# Nanobody substitutions at the surface of a RelE/StbE family toxin

The target is a RelE/StbE family addiction module toxin from Enterocloster.

Target sequence: MDYKLHITEQAVEQLDWIISYLVSNLKNPTAARKLLSEIEIIYSYLESDPHIYPQCDDPFLRTKGYHKATVNHFQYVILFLIDDKSRTVYISGLFHEKENYGQKL

Starting nanobody, numbered sequentially rather than by an antibody scheme: QVQLQESGGGLVQAGGSLRLSCAASGYSFGLYRMGWYRQAPGKEREFVAAIFFGILTEYADSVKGRFTISRDNAKNTVYLQMNSLKPEDTAVYYCAAERLFSSGLKYWGQGTQVTVSS

Computed backbone of the complex, before any changes:
Amino acid sequence: MDYKLHITEQAVEQLDWIISYLVSNLKNPTAARKLLSEIEIIYSYLESDPHIYPQCDDPFLRTKGYHKATVNHFQYVILFLIDDKSRTVYISGLFHEKENYGQKL
Amino acid sequence: QVQLQESGGGLVQAGGSLRLSCAASGYSFGLYRMGWYRQAPGKEREFVAAIFFGILTEYADSVKGRFTISRDNAKNTVYLQMNSLKPEDTAVYYCAAERLFSSGLKYWGQGTQVTVSS
């Protein structure tokens, strides 16, 4: 049985900001569409087997159970929690890889 | 639950213009791809245009350059500006909202008739 995705309001808002930046500021809708395509691929894998993605290296985030998926060709990471009992993946945020995202969770 | 209400349809002569509106209740941003589809009598419903993240747009080849989709976030309303209308654009036009990153959850409006006479 596949996992259900729960996308948090923060993750939705972060993606909206990034897409707007790529299209409006950088004038690059092609990159925005590619970013969305790569995120859709990751979400598809999360639905079938979220455990293919590693836990975060940061001890604070790892203790809380966070995993991360790197968005291919971009400097963004998706942080998520897995609840195997309910078979639900909680998409917690979408961050730049150099952000201090432990403080934002 | 998303509820959608179309307006702005009518009868127009070929070469004319119409603007369709789709008011969405209870939701202004986020995970929805908002779009327009159309269905002529005896034909399958076909994609016309879509907008998501308020800024990314998609168009069917048959309407590119003539139709423009846009969104007014303050009014939670999506528009379809239809210019240079042709008799083959005659159809019932449906507004749709599709939740991104989810399996198949789509909401439809009731439809508005557009008739283009020669």
């Amino acid at each position: 049985m596949d996992y259900k995705l729960h996308i948090t309001e923060q993750a939705v808002e972060q993606l909206d900001w990034i897409i707007s930046y790529l299209v409006s500021n950088l004038k690059n809708p092609t990159a925005a569409r590619k970013l969305l395509s790569e995120i859709e691929i990751i979400y598809s894998y999360l639905e079938s087997d979220p455990h293919i993605y590693p836990q975060c290296d940061d001890p604070f985030l790892r203790t809380k159970g966070y995993h991360k998926a790197t968005v291919n060709h971009f400097q963004y990471v998706i942080l998520f929690l897995i609840d195997d009992k309910s078979r639900t993946v909680y998409i917690s945020g979408l961050f730049h890889e150099k952000e201090n995202y432990g403080q934002k969770l | 639950q998303v509820q959608l209400q179309e307006s702005g349809g009518g009868l127009v002569q070929a070469g004319g213009s119409l603007r369709l509106s789709c008011a969405a209740s209870g939701y202004s941003f986020g995970l929805y791809r908002m779009g327009w589809y159309r269905q002529a009598p005896g034909k399958e419903r076909e994609f016309v245009a879509a907008i998501f993240f308020g800024i990314l747009t998609e168009y069917a080849d048959s309407v590119k350059g003539r139709f423009t989709i846009s969104r007014d976030n303050a009014k939670n309303t999506v528009y379809l500006q239809m210019n240079s209308l042709k008799p083959e654009d005659t159809a019932v036009y449906y507004c749709a909202a599709e939740r991104l990153f989810s399996s198949g959850l789509k909401y439809w409006g009731q439809g508005t008739q557009v008739t283009v006479s020669s």

All structures and outcomes here are computed, not measured, and rest on evaluating the interface of each predicted complex.

## CDR2 and the neighboring loops

The first candidate puts aspartate in place of the binder's Phe52 and is disfavored by the calculation relative to the starting design. This CDR2 phenylalanine rests against target Leu36, whereas the aspartate variant cannot be placed reliably on the toxin. A short, charged side chain is probably a poor partner for leucine.

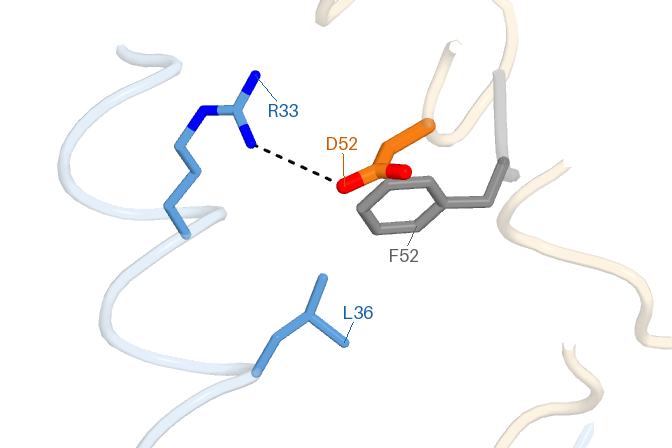
Aspartate in place of Phe52 near target Arg33 and Leu36, with the old side chain gray, the new one orange and target residues blue. Here and below, any dashes link polar atoms that lie close in one sampled model; the discussion ignores those that don't recur across predictions.

Leucine in place of Gly30, isoleucine in place of the binder's Arg33, aspartate in place of Phe52 and glycine in place of Ser102 are together predicted to be very damaging. Beforehand, Gly30 only grazes target Val12, and binder Arg33 and Ser102 have no consistent partner. Afterward there is no dependable model of the complex. The aspartate, already unfavorable alone, probably contributes, but the other effects cannot be separated.

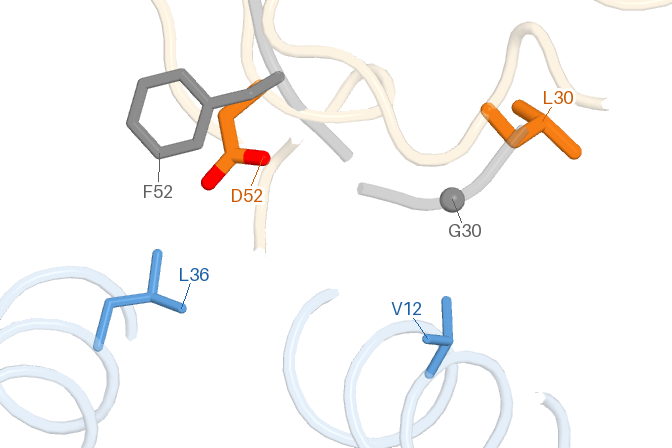
Leucine in place of Gly30 and aspartate in place of Phe52, overlaid on the earlier design's pose beside target Val12 and Leu36.

Valine in place of Ile55 is predicted to be harmless, with no real gain. Both side chains lie against target Val23, so the extra carbon of isoleucine appears dispensable. Binder Leu31 also picks up target Ile7, but the starting sequence remains the best design so far.

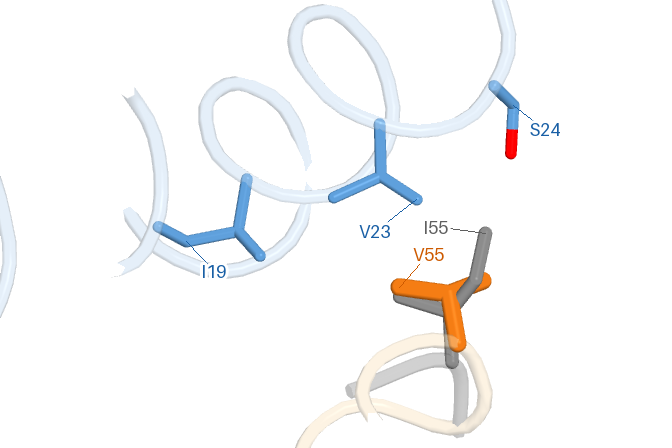
Valine in place of Ile55, with target Ile19, Val23 and Ser24.

With histidine in place of Phe53, the candidate is strongly disfavored. The phenyl ring sits among target Leu15, Asp16, Ile19 and Leu36, a largely nonpolar helical surface, and the histidine variant finds no convincing position. Histidine is aromatic but much more polar, which suggests that a ring alone does not satisfy this patch.

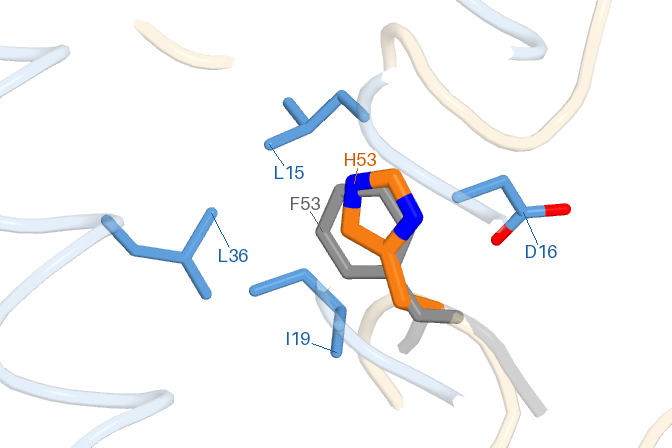
Histidine in place of Phe53, among target Leu15, Asp16, Ile19 and Leu36.

Isoleucine in place of Phe52, paired with threonine in place of Gly54, is predicted to be helpful. Ile52 only brushes target Leu36, where phenylalanine packed against it. Gly54 had no steady partner, but Thr54 hydrogen-bonds to target Asp16 and Ser20, and binder Leu31 gains contact with target Ile7. A hydroxyl reaching these polar residues is a plausible source of the gain, although neither substitution is tested alone. Both are carried forward.

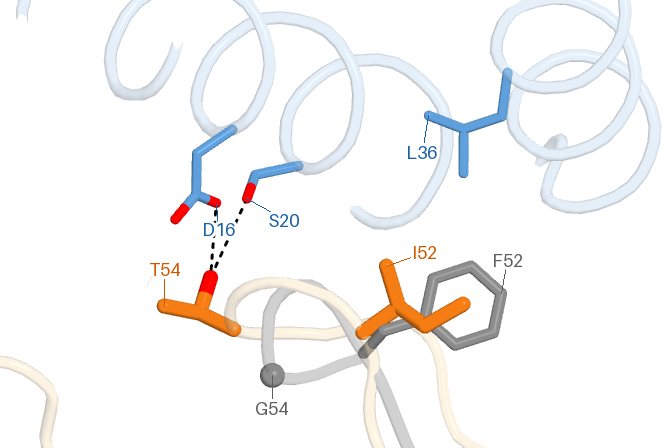
Threonine in place of Gly54 and isoleucine in place of Phe52, with target Asp16, Ser20 and Leu36.

The next candidate combines asparagine in place of Leu31, isoleucine in place of Phe53, arginine in place of Thr54 and isoleucine in place of Leu56, and the calculation strongly disfavors it. No trustworthy arrangement emerges. In the best design so far, Leu31 meets target Ile7 and Val12, Leu56 meets target Ile19 and Arg33, and Phe53 and Thr54 engage the helix around target Asp16. Disturbing packing and hydrogen bonds at once may be too much, and no single substitution can be blamed.

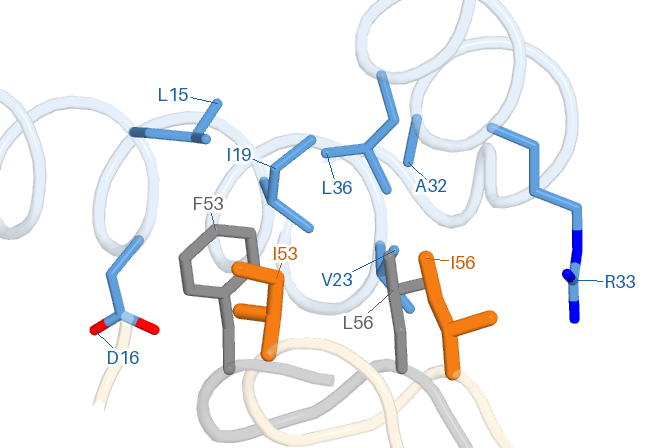
Isoleucine in place of both Phe53 and Leu56, with target residues including Leu15, Ile19, Arg33 and Leu36.

Threonine in place of Ile55 is predicted to be highly advantageous. Thr55 keeps the contact with target Val23 while adding packing and a hydrogen bond to target Ser20. Nearby, Thr54 settles against target Asp16 with a backbone hydrogen bond and Leu56 reaches target Val23, although Phe53 loses target Leu36. Similarly shaped valine made no difference in the starting design, so the hydroxyl is the likely advantage. Thr55 joins the best design so far.

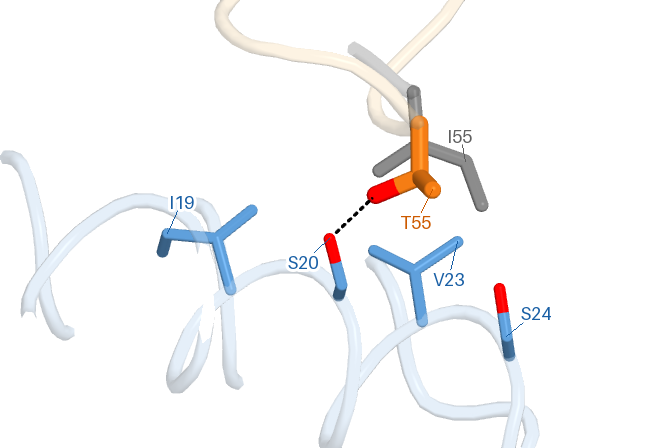
Threonine in place of Ile55, beside target Ile19, Ser20, Val23 and Ser24.

## Side chains facing the target's helices

Leucine in place of Phe53 is predicted to be tolerated, leaving the outcome about level, and is not kept. It touches target Leu15, Asp16 and Ile19 just as phenylalanine does, so an aliphatic side chain seems able to do the ring's job.

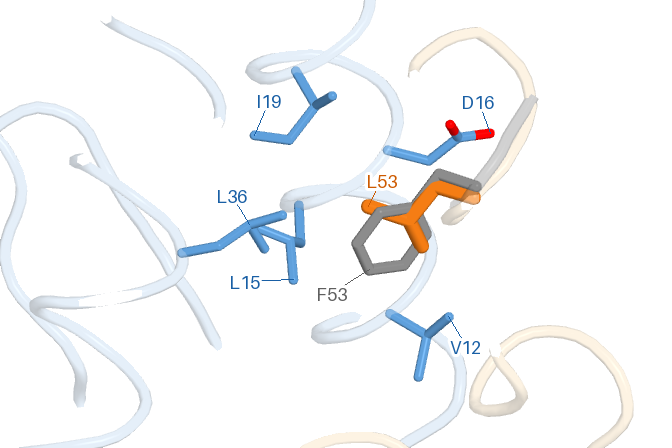
Leucine in place of Phe53, with target residues including Leu15, Asp16 and Ile19.

The calculation neither favors nor disfavors tyrosine in place of Phe53. Tyrosine retains target Leu15 and Asp16 and trades Ile19 for Leu36. Binder Phe101 also gains target Leu36, while Leu56 loses target Ile19. These exchanges may cancel out, with the large ring still supplying nonpolar surface despite its hydroxyl. Phe53 stays.

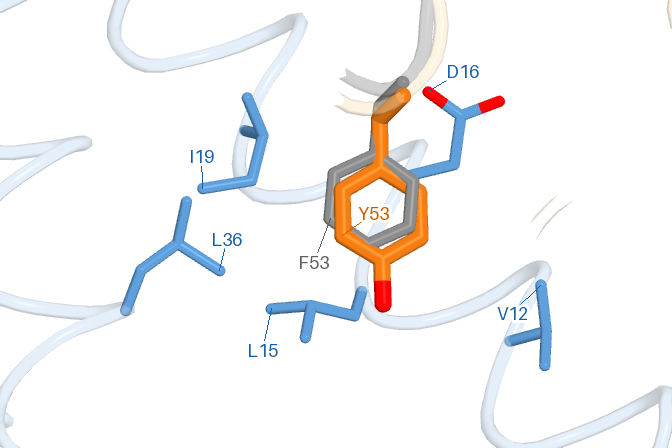
Tyrosine in place of Phe53, near target Val12, Leu15, Asp16, Ile19 and Leu36.

A candidate with phenylalanine in place of Leu31, isoleucine in place of both Thr55 and Leu56, and tyrosine in place of Phe101 is predicted to be very harmful. Its placement is too uncertain to read new contacts. Restoring Ile55 removes the hydroxyl that bonds to target Ser20, which probably accounts for some of the loss. Extra bulk beside target Ile7 and Val12 could also matter, as could a hydroxyl where Phe101 of CDR3 nestles among target Leu15, Ile39, Glu40 and Tyr43.

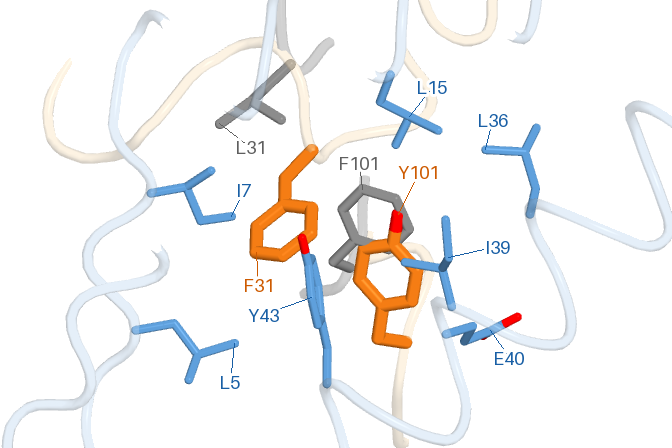
Tyrosine in place of Phe101 and phenylalanine in place of Leu31, with target residues including Ile7, Leu15, Ile39 and Tyr43.

Glutamine in place of Leu56 is strongly disfavored. In the best design so far, this leucine is surrounded by target Ile19, Val23, Pro29, Ala32 and Arg33, and with glutamine the complex is no longer reliably modelled. An amide probably gives up water here without finding hydrogen-bond partners in return.

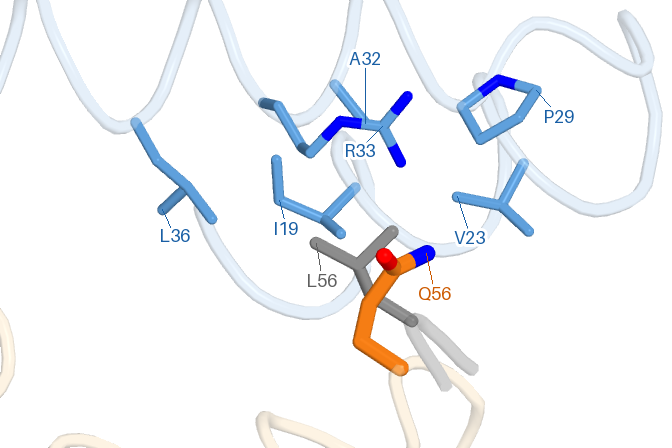
Glutamine in place of Leu56, among target Ile19, Val23, Pro29, Ala32, Arg33 and Leu36.

Tyrosine in place of Phe53 together with glutamate in place of Leu56 is predicted to be severely damaging. No credible bound arrangement results. Since the tyrosine is tolerated alone, glutamate is the likelier cause. Target Arg33 offers an opposite charge nearby, but that apparently cannot compensate for putting a carboxylate into leucine's mostly hydrophobic pocket.

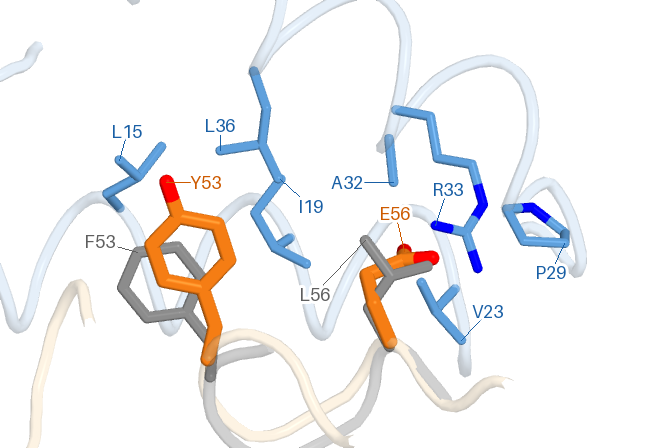
Tyrosine in place of Phe53 and glutamate in place of Leu56, overlaid on the earlier design's pose near target Leu15, Ile19, Val23 and Arg33.

Histidine in place of Phe53, phenylalanine in place of Leu56, and valine in place of both Thr57 and Phe101 make a candidate that is heavily disfavored. The binder shifts on the toxin. His53 hydrogen-bonds to target Asp16 but leaves Ile19, and Phe56 keeps only target Pro29 and Arg33. Position 57 loses its backbone hydrogen bond to target Arg33, while Val101 touches just target Glu40 and Ile41.

Elsewhere, Leu31 moves from target Val12 to Tyr43, and Thr54 and Thr55 lose their bonds to target Ser20. A new salt bridge from binder Arg99 to target Glu47 seemingly cannot offset such widespread losses.

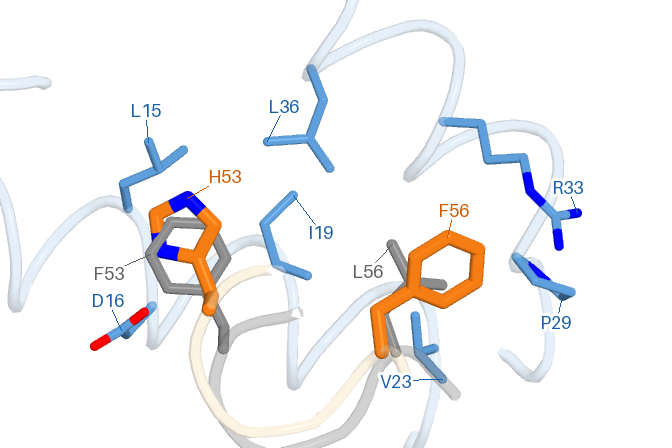
Phenylalanine in place of Leu56 and histidine in place of Phe53, with target residues including Asp16, Ile19, Pro29 and Arg33.

Alanine in place of Leu56 is predicted to be very harmful. The variant has no well-defined position on the target, and a methyl group presumably cannot span the space from target Ile19 and Val23 to Pro29, Ala32 and Arg33 as leucine does. This pocket appears to need size as well as nonpolar character.

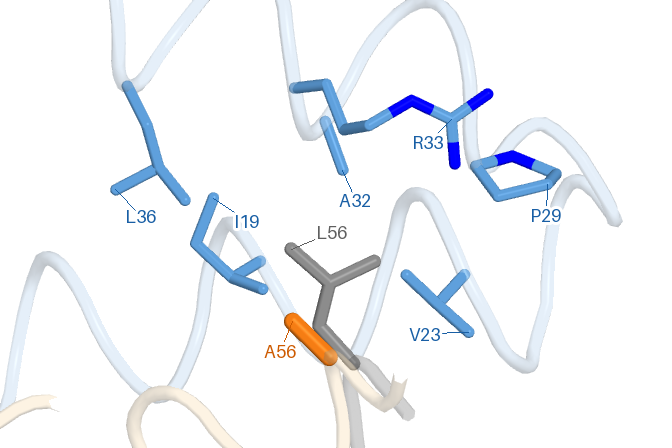
Alanine in place of Leu56, with target Ile19, Val23, Pro29, Ala32, Arg33 and Leu36.

For asparagine in place of Phe53, the calculation is strongly unfavorable. Packing against target Leu15, Asp16 and Ile19 gives way to hydrogen bonds with Asp16 and Ser20. Thr54 loses its backbone bond to target Asp16, Leu31 exchanges target Ile7 and Val12 for Leu15, and binder Phe29 gains target Glu9 and Val12. Hydrogen bonds at position 53 seem a poor replacement for covering the hydrophobic surface.

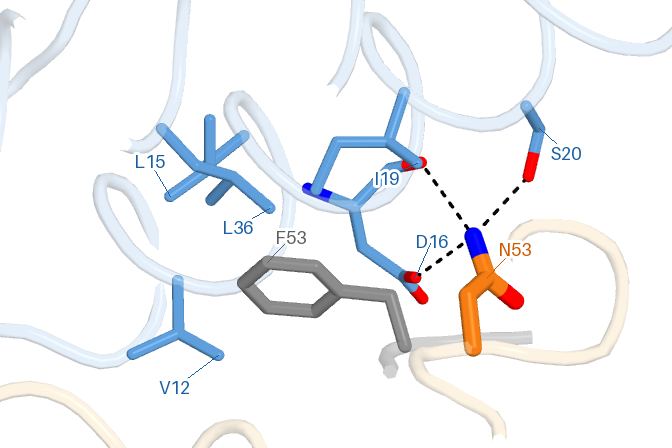
Asparagine in place of Phe53, with target residues including Leu15, Asp16, Ile19 and Ser20.

## CDR1 and CDR2 along the target's Asp16 helix

Glycine in place of Ser28, alanine in place of Gly30, glutamate in place of the binder's Arg33 and leucine in place of Phe53 are jointly favored by the calculation. The contacts do not explain why. Binder positions 28 and 33 have no lasting partner before or after, Ala30 skims target Val12 as glycine did, and Leu53 keeps target Leu15, Asp16 and Ile19. Leucine alone was neutral, which points to the CDR1 substitutions or to the combination. All four are carried forward.

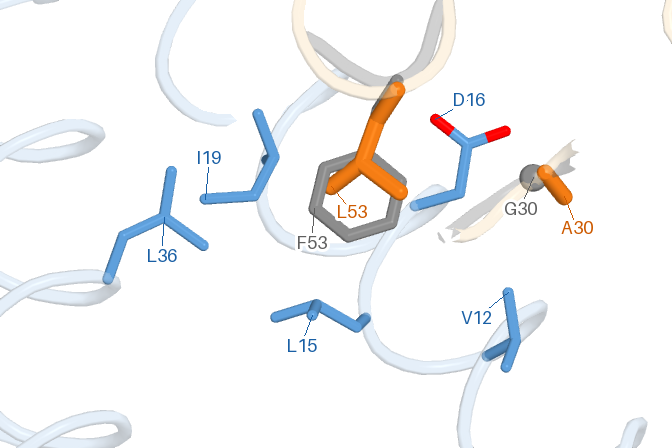
Leucine in place of Phe53 and alanine in place of Gly30, near target Val12, Leu15, Asp16, Ile19 and Leu36.

Arginine in place of Thr54 with valine in place of Thr55 is predicted to be harmful. Arg54 keeps the packing and backbone bond with target Asp16 and forms a salt bridge to it, while Val55 lies against target Ile19, Ser20 and Val23. However, the threonines' side-chain hydrogen bonds disappear, and Leu56 loses target Val23. The small hydroxyls appear to suit this stretch better than a charge pair plus nonpolar packing, though each substitution's share is unknown.

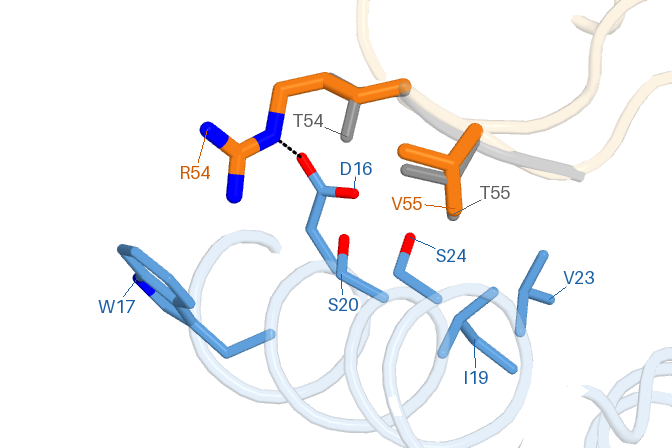
Valine in place of Thr55 and arginine in place of Thr54, with target residues including Asp16, Ile19, Ser20 and Val23.

Valine in place of Leu53 is disfavored. It touches the same target residues, Leu15, Asp16 and Ile19, so the contacts alone give no explanation. The shorter, beta-branched side chain may fill the space less well, and Leu53 is retained.

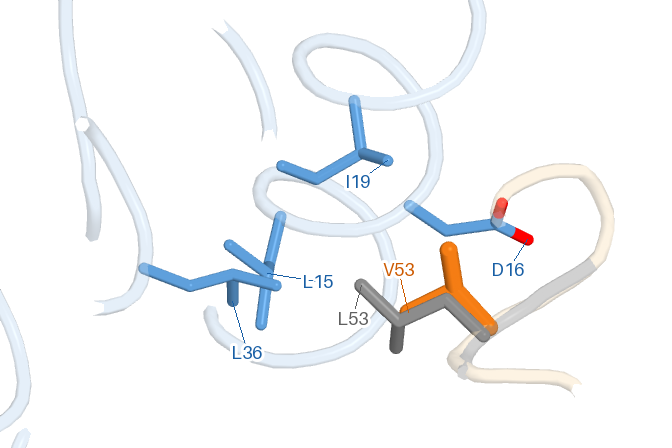
Valine in place of Leu53, beside target Leu15, Asp16, Ile19 and Leu36.

## The whole interface

The best design overall carries Gly28, Ala30, Glu33, Ile52, Leu53, Thr54 and Thr55. The calculation strongly favors it over the starting nanobody, and its interface is predicted with confidence.

Final sequence: QVQLQESGGGLVQAGGSLRLSCAASGYGFALYEMGWYRQAPGKEREFVAAIILTTLTEYADSVKGRFTISRDNAKNTVYLQMNSLKPEDTAVYYCAAERLFSSGLKYWGQGTQVTVSS

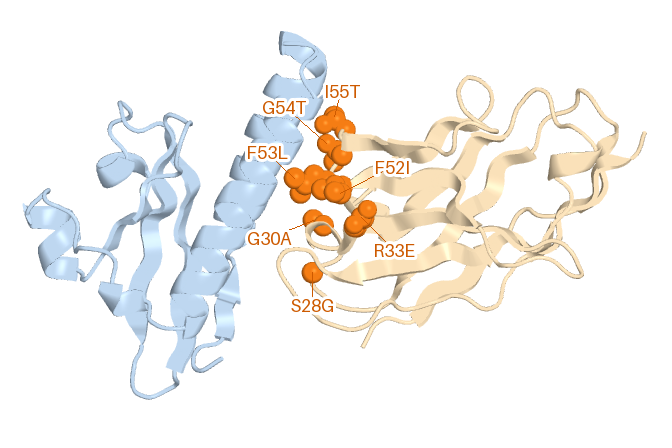
The whole final complex, with the target pale blue, the binder pale orange and the side chains that differ from the start as orange spheres.

The predictions favor a CDR2 that places small hydrogen-bonding residues between hydrophobic anchors. Position 53 needs substantial nonpolar surface against the target's Leu15 region: leucine, phenylalanine and tyrosine do about equally well, valine less well, and histidine and asparagine far worse. Threonines at 54 and 55 suit target Asp16 and Ser20, with the clearest evidence for Thr55. Position 56 favors leucine in the pocket formed by target Ile19, Val23, Pro29, Ala32 and Arg33.

Around this center, binder Ile52 meets target Leu36, and target Arg33 takes a backbone hydrogen bond from Thr57 and a salt bridge from Glu58. Binder Leu31 covers target Ile7 and Val12, while Phe101 lies among target Leu15, Leu36, Ile39, Glu40 and Tyr43. These contacts look worth preserving, although no single substitution tests positions 31, 57, 58 or 101.

The predictions argue against aspartate at 52, small polar residues at 53, a polar, charged or very short side chain at 56, and giving up the hydrogen bonds to target Ser20, even where a salt bridge is gained.